# Reshaping a minibinder against a bacteriocin transport accessory protein

The binder covered a patch of a bacteriocin transport accessory protein from Bacillota, where loops, short strands and the edge of a helix brought aromatic, aliphatic and polar groups together. All structures and binding outcomes described here were computed rather than measured.

Target sequence: MKKFLSCLSLCCLVLLSGCSSPEAFQEVEIDAKELQEKLDDKEDFVVIVEREGCSYCEALDAYIEETKQEHAGLVLYKLDSTDFDLKREKEEDMTLVTTNEDGQILLKMAPYFLYTPSLYIVEDGKAIQAGIGYNDLTHEVSLWDVDSTIDFNQAEPQDFWSFVENGQAK

Starting binder sequence: MTVDEFVDSLSLEELKEFQKEFAKSHPDDDDAQNVYINYIPDADKNEEVFRIAMKRLLKKQLSK

Predicted starting complex, target first:
């Protein structure tokens, strides 16, 4: 009796833990302090920056929910920038400023951050590639250099899931 | 004139120019900038996609 019950429990555990499939897609919400910790720890990761009132953030969130079952093994971090008090200093500026501590953490990683949604591939604690915006009919983002102002005439589209996959930790 | 009628009345090149000026005059609007960044460069191949995005953008502006 006890050996039979133990065998059943072991079979259940083996089935749960013995699956060779990747873990389900993980979307991990972080705050600015957690972002700073990951950067200081020189981690490799992908983060999306969103804020309230961003229709294409909402469209992308819906697309993720509809398609995430096809993308097991991927991890995406999500930062809500709504309360970061990011502002233009002058109307024509292509950069933002803030005195808010959380906003300063974001701008330290991404000094040319302007619009949401924006994705960043981080390697060794440094953002190395940006994906800006979202086309909700083609499911693409626009590739951009992290260390320069946006040139709207130089868009290079990439599939959203391909961008996320390219930024995964090794 | 409805938003749909307005957008439909413009040629593709006229609509691109309209959106460029709209984005320029709305520098803090994520949706306007997203249409400029992600829809205009592909509009010659995907005109219908761009027109749909423009109609949604302008309808959202009227609801503000």
């Amino acid at each position: 009796m006890k050996k039979f019950l133990s065998c059943l429990s072991l079979c259940c555990l083996v089935l749960l833990s013995g699956c060779s499939s990747p873990e389900a897609f993980q979307e991990v919400e972080i705050d600015a302090k957690e972002l700073q910790e990951k950067l200081d720890d020189k981690e490799d990761f992908v983060v999306i920056v969103e804020r309230e009132g961003c229709s294409y953030c909402e469209a992308l969130d819906a697309y993720i929910e509809e398609t995430k079952q096809e993308h097991a093994g991927l991890v995406l971090y999500k930062l809500d920038s709504t309360d970061f008090d990011l502002k233009r200093e002058k109307e024509e500026d292509m950069t933002l400023v803030t005195t808010n501590e959380d906003g300063q953490i974001l701008l330290k990683m991404a000094p040319y951050f302007l619009y949401t949604p924006s994705l960043y591939i981080v390697e060794d604690g440094k953002a190395i590639q940006a994906g800006i915006g979202y086309n909700d009919l083609t499911h693409e983002v626009s590739l951009w250099d992290v260390d320069s102002t946006i040139d709207f005439n130089q868009a290079e589209p990439q599939d959203f899931w391909s961008f996320v996959e390219n930024g995964q930790a090794k | 004139m409805t938003v749909d009628e307005f957008v439909d009345s413009l040629s593709l090149e006229e609509l691109k120019e309209f959106q460029k000026e709209f984005a320029k005059s709305h520098p803090d609007d994520d949706d306007a900038q997203n249409v400029y960044i992600n829809y205009i460069p592909d509009a010659d191949k995907n005109e219908e996609v761009f027109r749909i995005a423009m109609k949604r953008l302008l309808k959202k502006q009227l609801s503000k």

The 64-residue binder laid its third helix across target residues Y56, Y115, F152 and the stretch from I132 to D136. Its fourth helix reached the target's D136 and L137. A script chose the substitutions, and each step was compared with the reference, meaning the best design up to that point.

## Step 1: Y39→F and D42→V

With Y39→F and D42→V, the binder was predicted to hold the target more tightly. Both positions lay in the third helix. Y39 had packed against target Y56 and N135 and hydrogen-bonded to N135 and D136. Phenylalanine, lacking the hydroxyl, gave up those bonds but kept the packing and extended it to L137. D42 had made no lasting contact, whereas valine rested on target P157.

Added nonpolar contact plausibly outweighed the lost bonds, though neither substitution could be credited alone. Both were carried into the new reference.

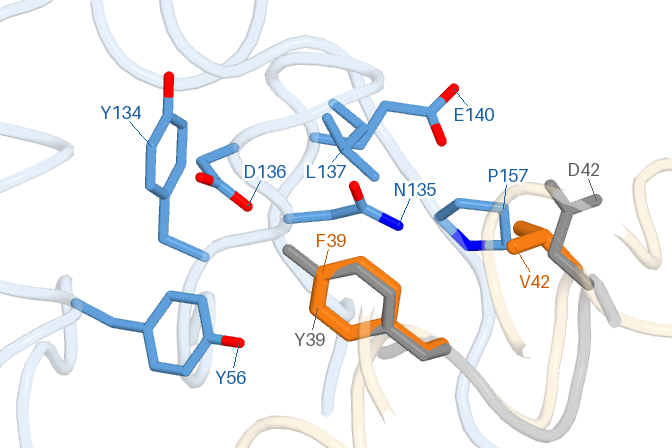
Y39→F and D42→V near target Y56, N135, D136, L137 and P157, with old side chains in gray, new ones in orange and target residues in blue. In every panel, a dashed line is a polar contact in that particular model; a bond that most other predictions lack is treated as absent in the text.

## Step 2: D31→E and F39→H

What D31→E and F39→H did was sharply reduce predicted binding. Glutamate, early in the third helix, preserved the aspartate's hydrogen bond to target S55 and its packing on Y56. Histidine hydrogen-bonded to N135 but lost phenylalanine's contacts with Y56 and L137. The smaller, more polar ring was the likelier cause, although it was not tested separately.

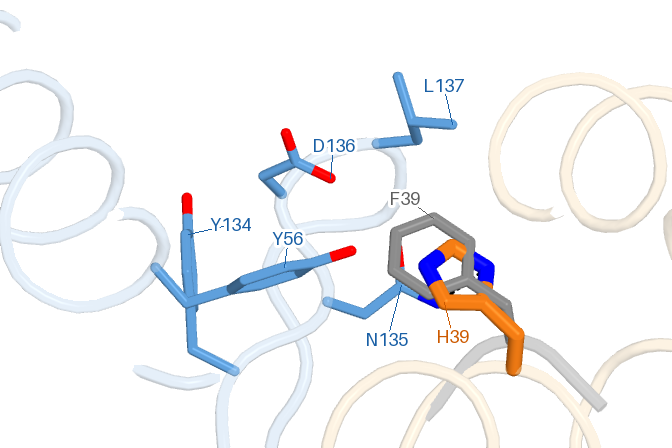
F39→H beside target Y56, N135 and L137.

## Step 3: Q33→P and F39→M

When the binder took on Q33→P and F39→M, its complex was expected to form far less readily. Proline still touched target Y115 but lost glutamine's hydrogen bond to it, and may have strained the third helix. Methionine reached only N135, leaving Y56 and L137. A flexible hydrophobic chain seemed a poor stand-in for a flat ring, but either change could have contributed.

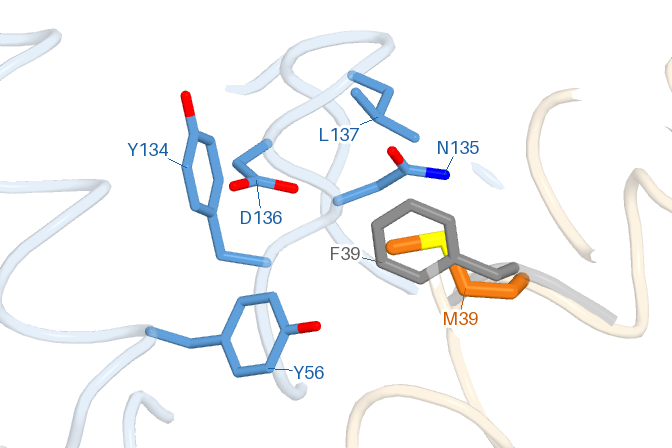
F39→M beside target Y56, N135 and L137.

## Step 4: F39→W and K60→Q

The variant carrying F39→W and K60→Q was predicted to bind much more loosely. It could not be placed reliably on the target, so its contacts were unknown. Tryptophan may have been too bulky for the space by target Y56, N135 and L137. The other substitution removed a fourth-helix lysine that had hydrogen-bonded to target S55.

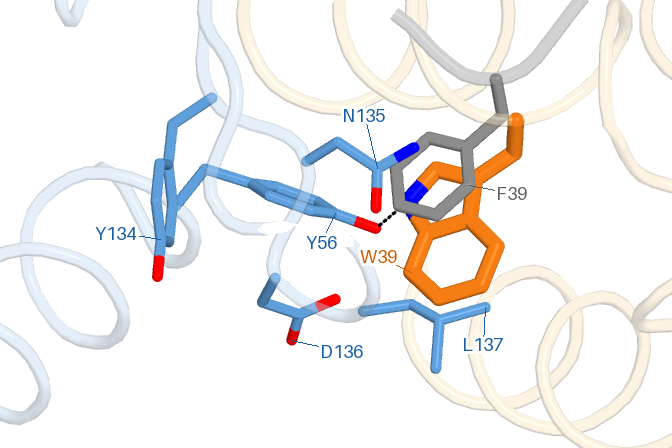
F39→W with target Y56 and Y134 through L137.

## Step 5: N38→Q

The computed effect of N38→Q was to weaken binding. N38, in the third helix, had lain against target G133, Y134 and N135, with hydrogen bonds to I132, N135 and S142. Glutamine kept the packing and the bonds to I132 and the S142 side chain. It lost the bond to the S142 backbone and the one from its own backbone to N135, and binder V42 left target P157.

Both side chains end in an amide, so the extra methylene probably disturbed a closely spaced network.

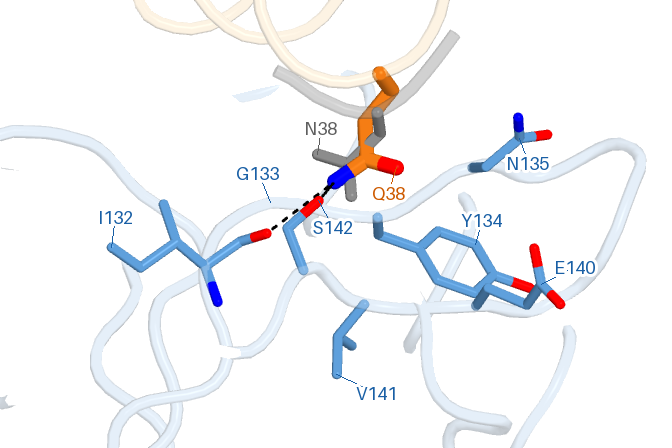
N38→Q among target I132, G133, Y134, N135 and S142.

## Step 6: F39→L

Given F39→L, the complex was predicted to form much less readily. Leucine still packed on target Y56 and N135 but no longer on L137. Nearby, binder I37 lost its backbone hydrogen bond to S142, and V42 again left P157. Because this substitution came alone, it suggested that hydrophobicity was not enough at position 39, and that the ring's shape and reach helped seat the helix.

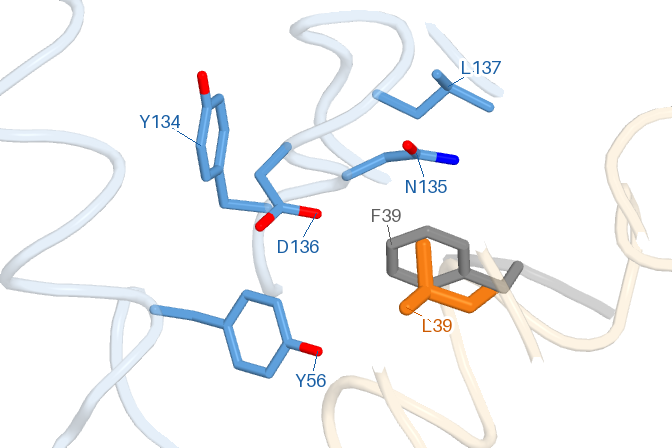
F39→L beside target Y56, N135 and L137.

## Step 7: N38→Q and F39→Y

With N38→Q and F39→Y, the modelled binder held the target far more loosely. Glutamine lost the same bonds as in step 5. Tyrosine recovered its hydrogen bonds to target N135 and D136 but gave up L137. The decline exceeded that of N38→Q alone, suggesting that the hydroxyl added a cost despite its new bonds.

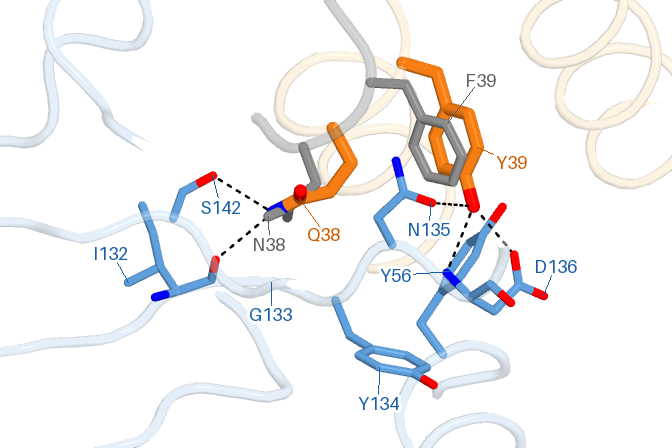
N38→Q and F39→Y with target Y56, I132 through D136, and S142.

## Step 8: D30→E and N38→Q

Together, D30→E and N38→Q greatly reduced predicted binding. At the start of the third helix, glutamate kept the aspartate's salt bridge to target R51 and hydrogen bond to T116, and even added contacts with both. Glutamine, however, shifted away from N135 toward V141 and S142. Lengthening both side chains may have displaced the helix, since the pair fared worse than N38→Q alone.

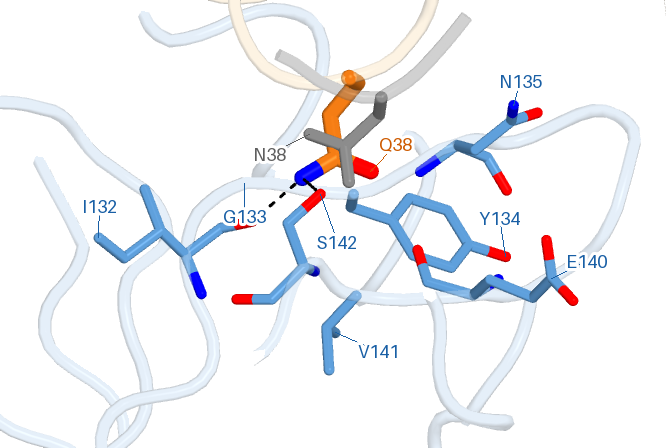
N38→Q among target I132, N135, V141 and S142.

## Step 9: D31→I

After D31→I, the complex was expected to form about as readily as before. Aspartate had hydrogen-bonded to target S55 and packed on Y56, while isoleucine packed on both. The hydrogen bonds from binder D30 to T116 and from K60 to S55 also disappeared. Nonpolar contact apparently offset the polar losses, and the substitution was not kept.

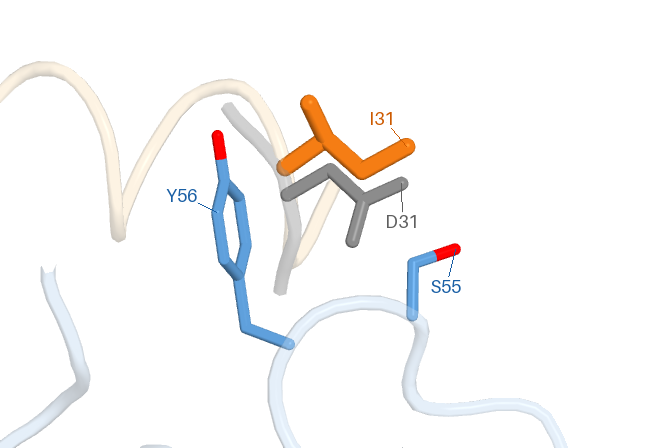
D31→I beside target S55 and Y56.

## Step 10: I40→L

The I40→L variant was predicted to bind more tightly. Neither side chain at this third-helix position touched the target consistently, and the only change elsewhere was the loss of binder D30's hydrogen bond to target T116. The contacts therefore did not explain the gain. Leucine generally suits helices better than β-branched isoleucine and may have steadied the binder itself. This variant became the reference.

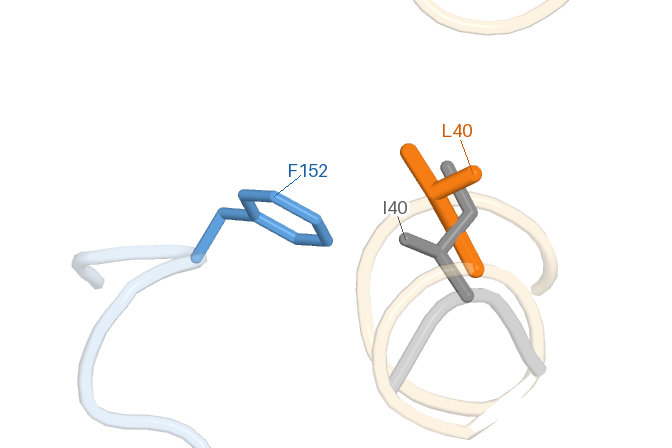
I40→L, shown with target F152.

## Step 11: Q33→V and N34→M

What Q33→V and N34→M did was boost predicted binding. Valine gave up glutamine's hydrogen bond to target Y115, but kept the packing there and added F152. Methionine gave up asparagine's bond to the Y134 backbone and bridged Y56 and Y115. Elsewhere, binder Y36 gained a hydrogen bond to the F152 backbone, while D28 lost its salt bridge to R88 and came near the like-charged E91.

Covering the target's aromatic rings with nonpolar side chains seemed worth these costs, though the individual shares were unknown. Both substitutions joined the reference.

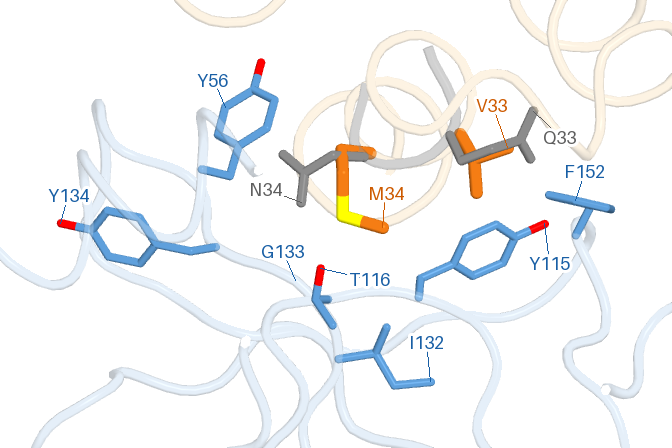
N34→M and Q33→V among target Y56, Y115, Y134 and F152.

## Step 12: F39→Y and I52→W

Once the binder carried F39→Y and I52→W, the modelled complex formed far less readily. Tyrosine again traded packing on target L137 for hydrogen bonds to D136. Tryptophan, in the fourth helix, touched L137 just as isoleucine had, adding bulk but no new partner. The result echoed step 7, although tryptophan could also have been responsible.

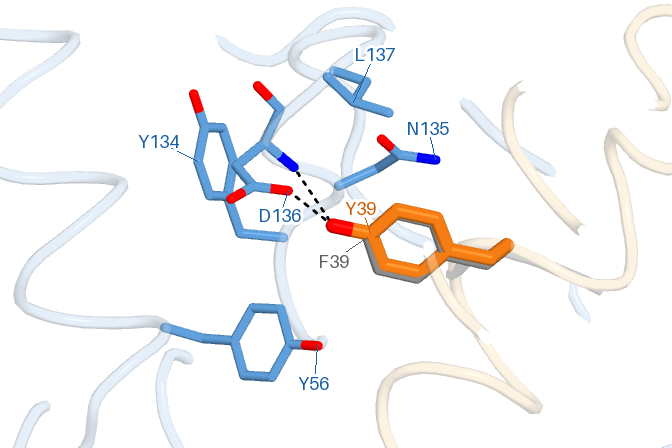
F39→Y beside target Y56, N135, D136 and L137.

## Step 13: I37→M and V49→L

With I37→M and V49→L, the binder was predicted to hold the target more loosely. I37 had nestled among target Y115, I132 and I150. Methionine kept I150 and the backbone bond to S142, and reached F152, but left Y115 and I132. In the fourth helix, leucine kept valine's contact with L137 and lost T138. The original β-branched side chains probably fitted better, but their effects were not separated.

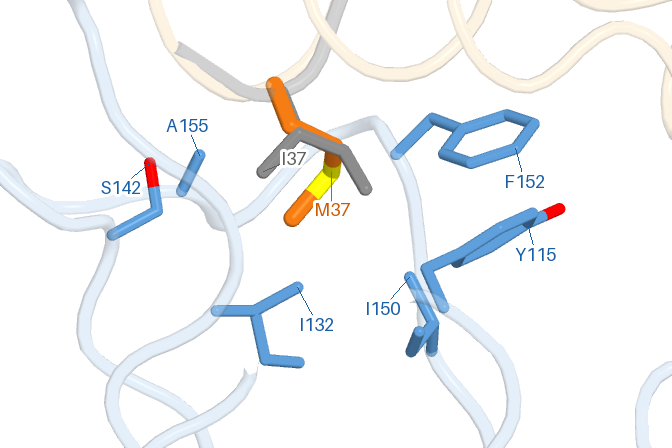
I37→M among target Y115, I132, I150 and F152.

## Step 14: Y36→I

The effect of Y36→I was to reduce predicted binding. Tyrosine, in the third helix, had packed on target F152 and hydrogen-bonded to the backbone of F152 and N153. Isoleucine retained only the packing. Here, unlike at position 39, a tyrosine's polar contacts appeared useful, although the loss of the ring may also have mattered.

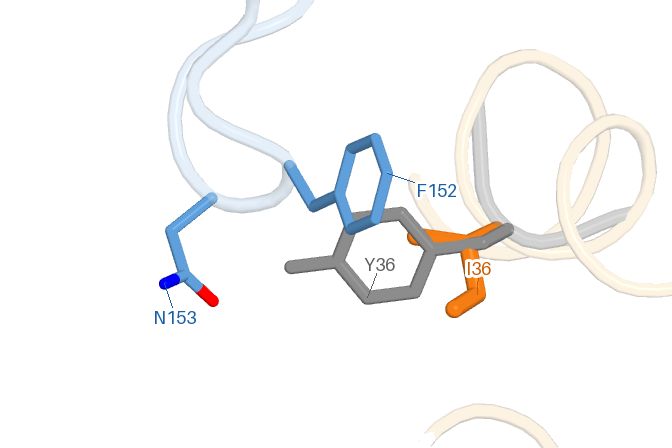
Y36→I beside target F152 and N153.

## Step 15: Y36→L and F39→T

If given Y36→L and F39→T, the binder was expected to form its complex much less readily. Leucine, like isoleucine, packed on target F152 without tyrosine's hydrogen bonds. Threonine only grazed N135 and reached neither Y56 nor L137. Removing both rings presumably left much of this surface poorly covered.

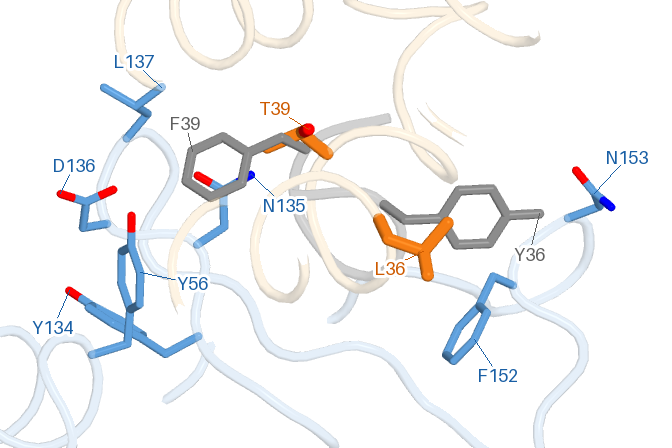
F39→T and Y36→L with target Y56, N135, L137, F152 and N153.

## Step 16: I37→F and R56→F

The variant with I37→F and R56→F was predicted to bind far more loosely. No trustworthy arrangement of the complex emerged. A rigid ring may have crowded isoleucine's place among target Y115, I132 and I150. Replacing binder R56, in the fourth helix, also removed the charge that had paired with target D136.

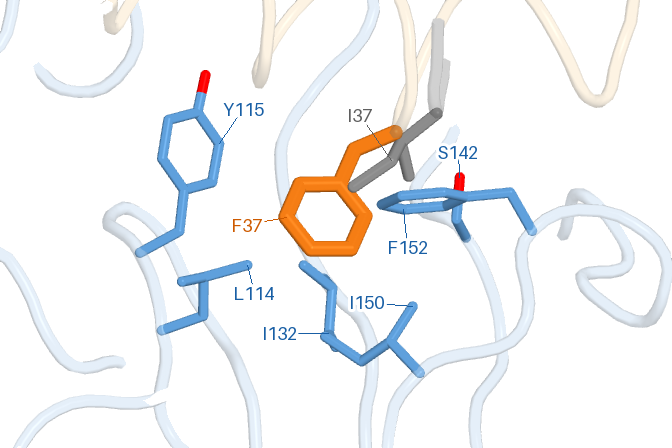
I37→F with target Y115, I132, I150 and F152.

## Step 17: N38→E and R56→F

What N38→E and R56→F did was severely reduce predicted binding. Again the binder's position was too uncertain to assign contacts. Glutamate is longer than asparagine and cannot donate its side-chain hydrogen bonds, so it probably suited the target backbone at I132 and Y134 poorly. The salt bridge to D136 was also forfeited, and because R56→F never appeared alone, its share remained unknown.

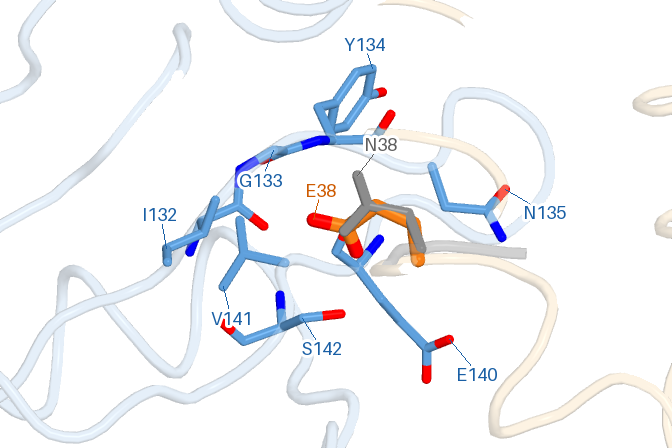
N38→E, overlaid on the earlier design's pose, among target I132 through N135 and S142.

## The resulting design

The best design overall came from step 11 and carried Q33→V, N34→M, Y39→F, I40→L and D42→V. It was predicted to bind far better than the starting binder, with a confidently modelled interface.

Final binder sequence: MTVDEFVDSLSLEELKEFQKEFAKSHPDDDDAVMVYINFLPVADKNEEVFRIAMKRLLKKQLSK

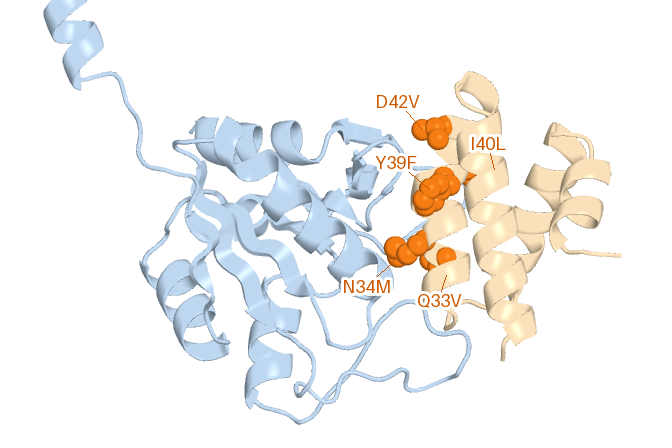
The whole final complex, with the target in pale blue, the binder in pale orange and side chains that differ from the start as orange spheres.

## What this target wants from a binder

The predictions favored a third helix with closely fitted nonpolar side chains. Binder F39 spanned target Y56, N135 and L137, and every variant that replaced it lost its L137 contact or a reliable pose and fared far worse. V33 and M34, favored as a pair, covered target Y56, Y115 and F152. I37 sat among Y115, I132 and I150, and V42 met P157. Leucine was preferred at position 40 without a steady contact, while position 31 accepted aspartate or isoleucine.

The predictions also favored particular polar groups: the short amide of binder N38 against the target backbone, and Y36 beside target F152 and N153. The best design retained salt bridges from D30 to target R51 and from R56 to D136, along with V49 and I52 on L137, though none was tested in isolation.

The computed results argued against lengthening residue 38, replacing F39 or making residue 36 aliphatic. Proline at 33, larger residues at 37 or 52, and phenylalanine at 56 were also doubtful, with the caveat that each appeared only alongside another substitution.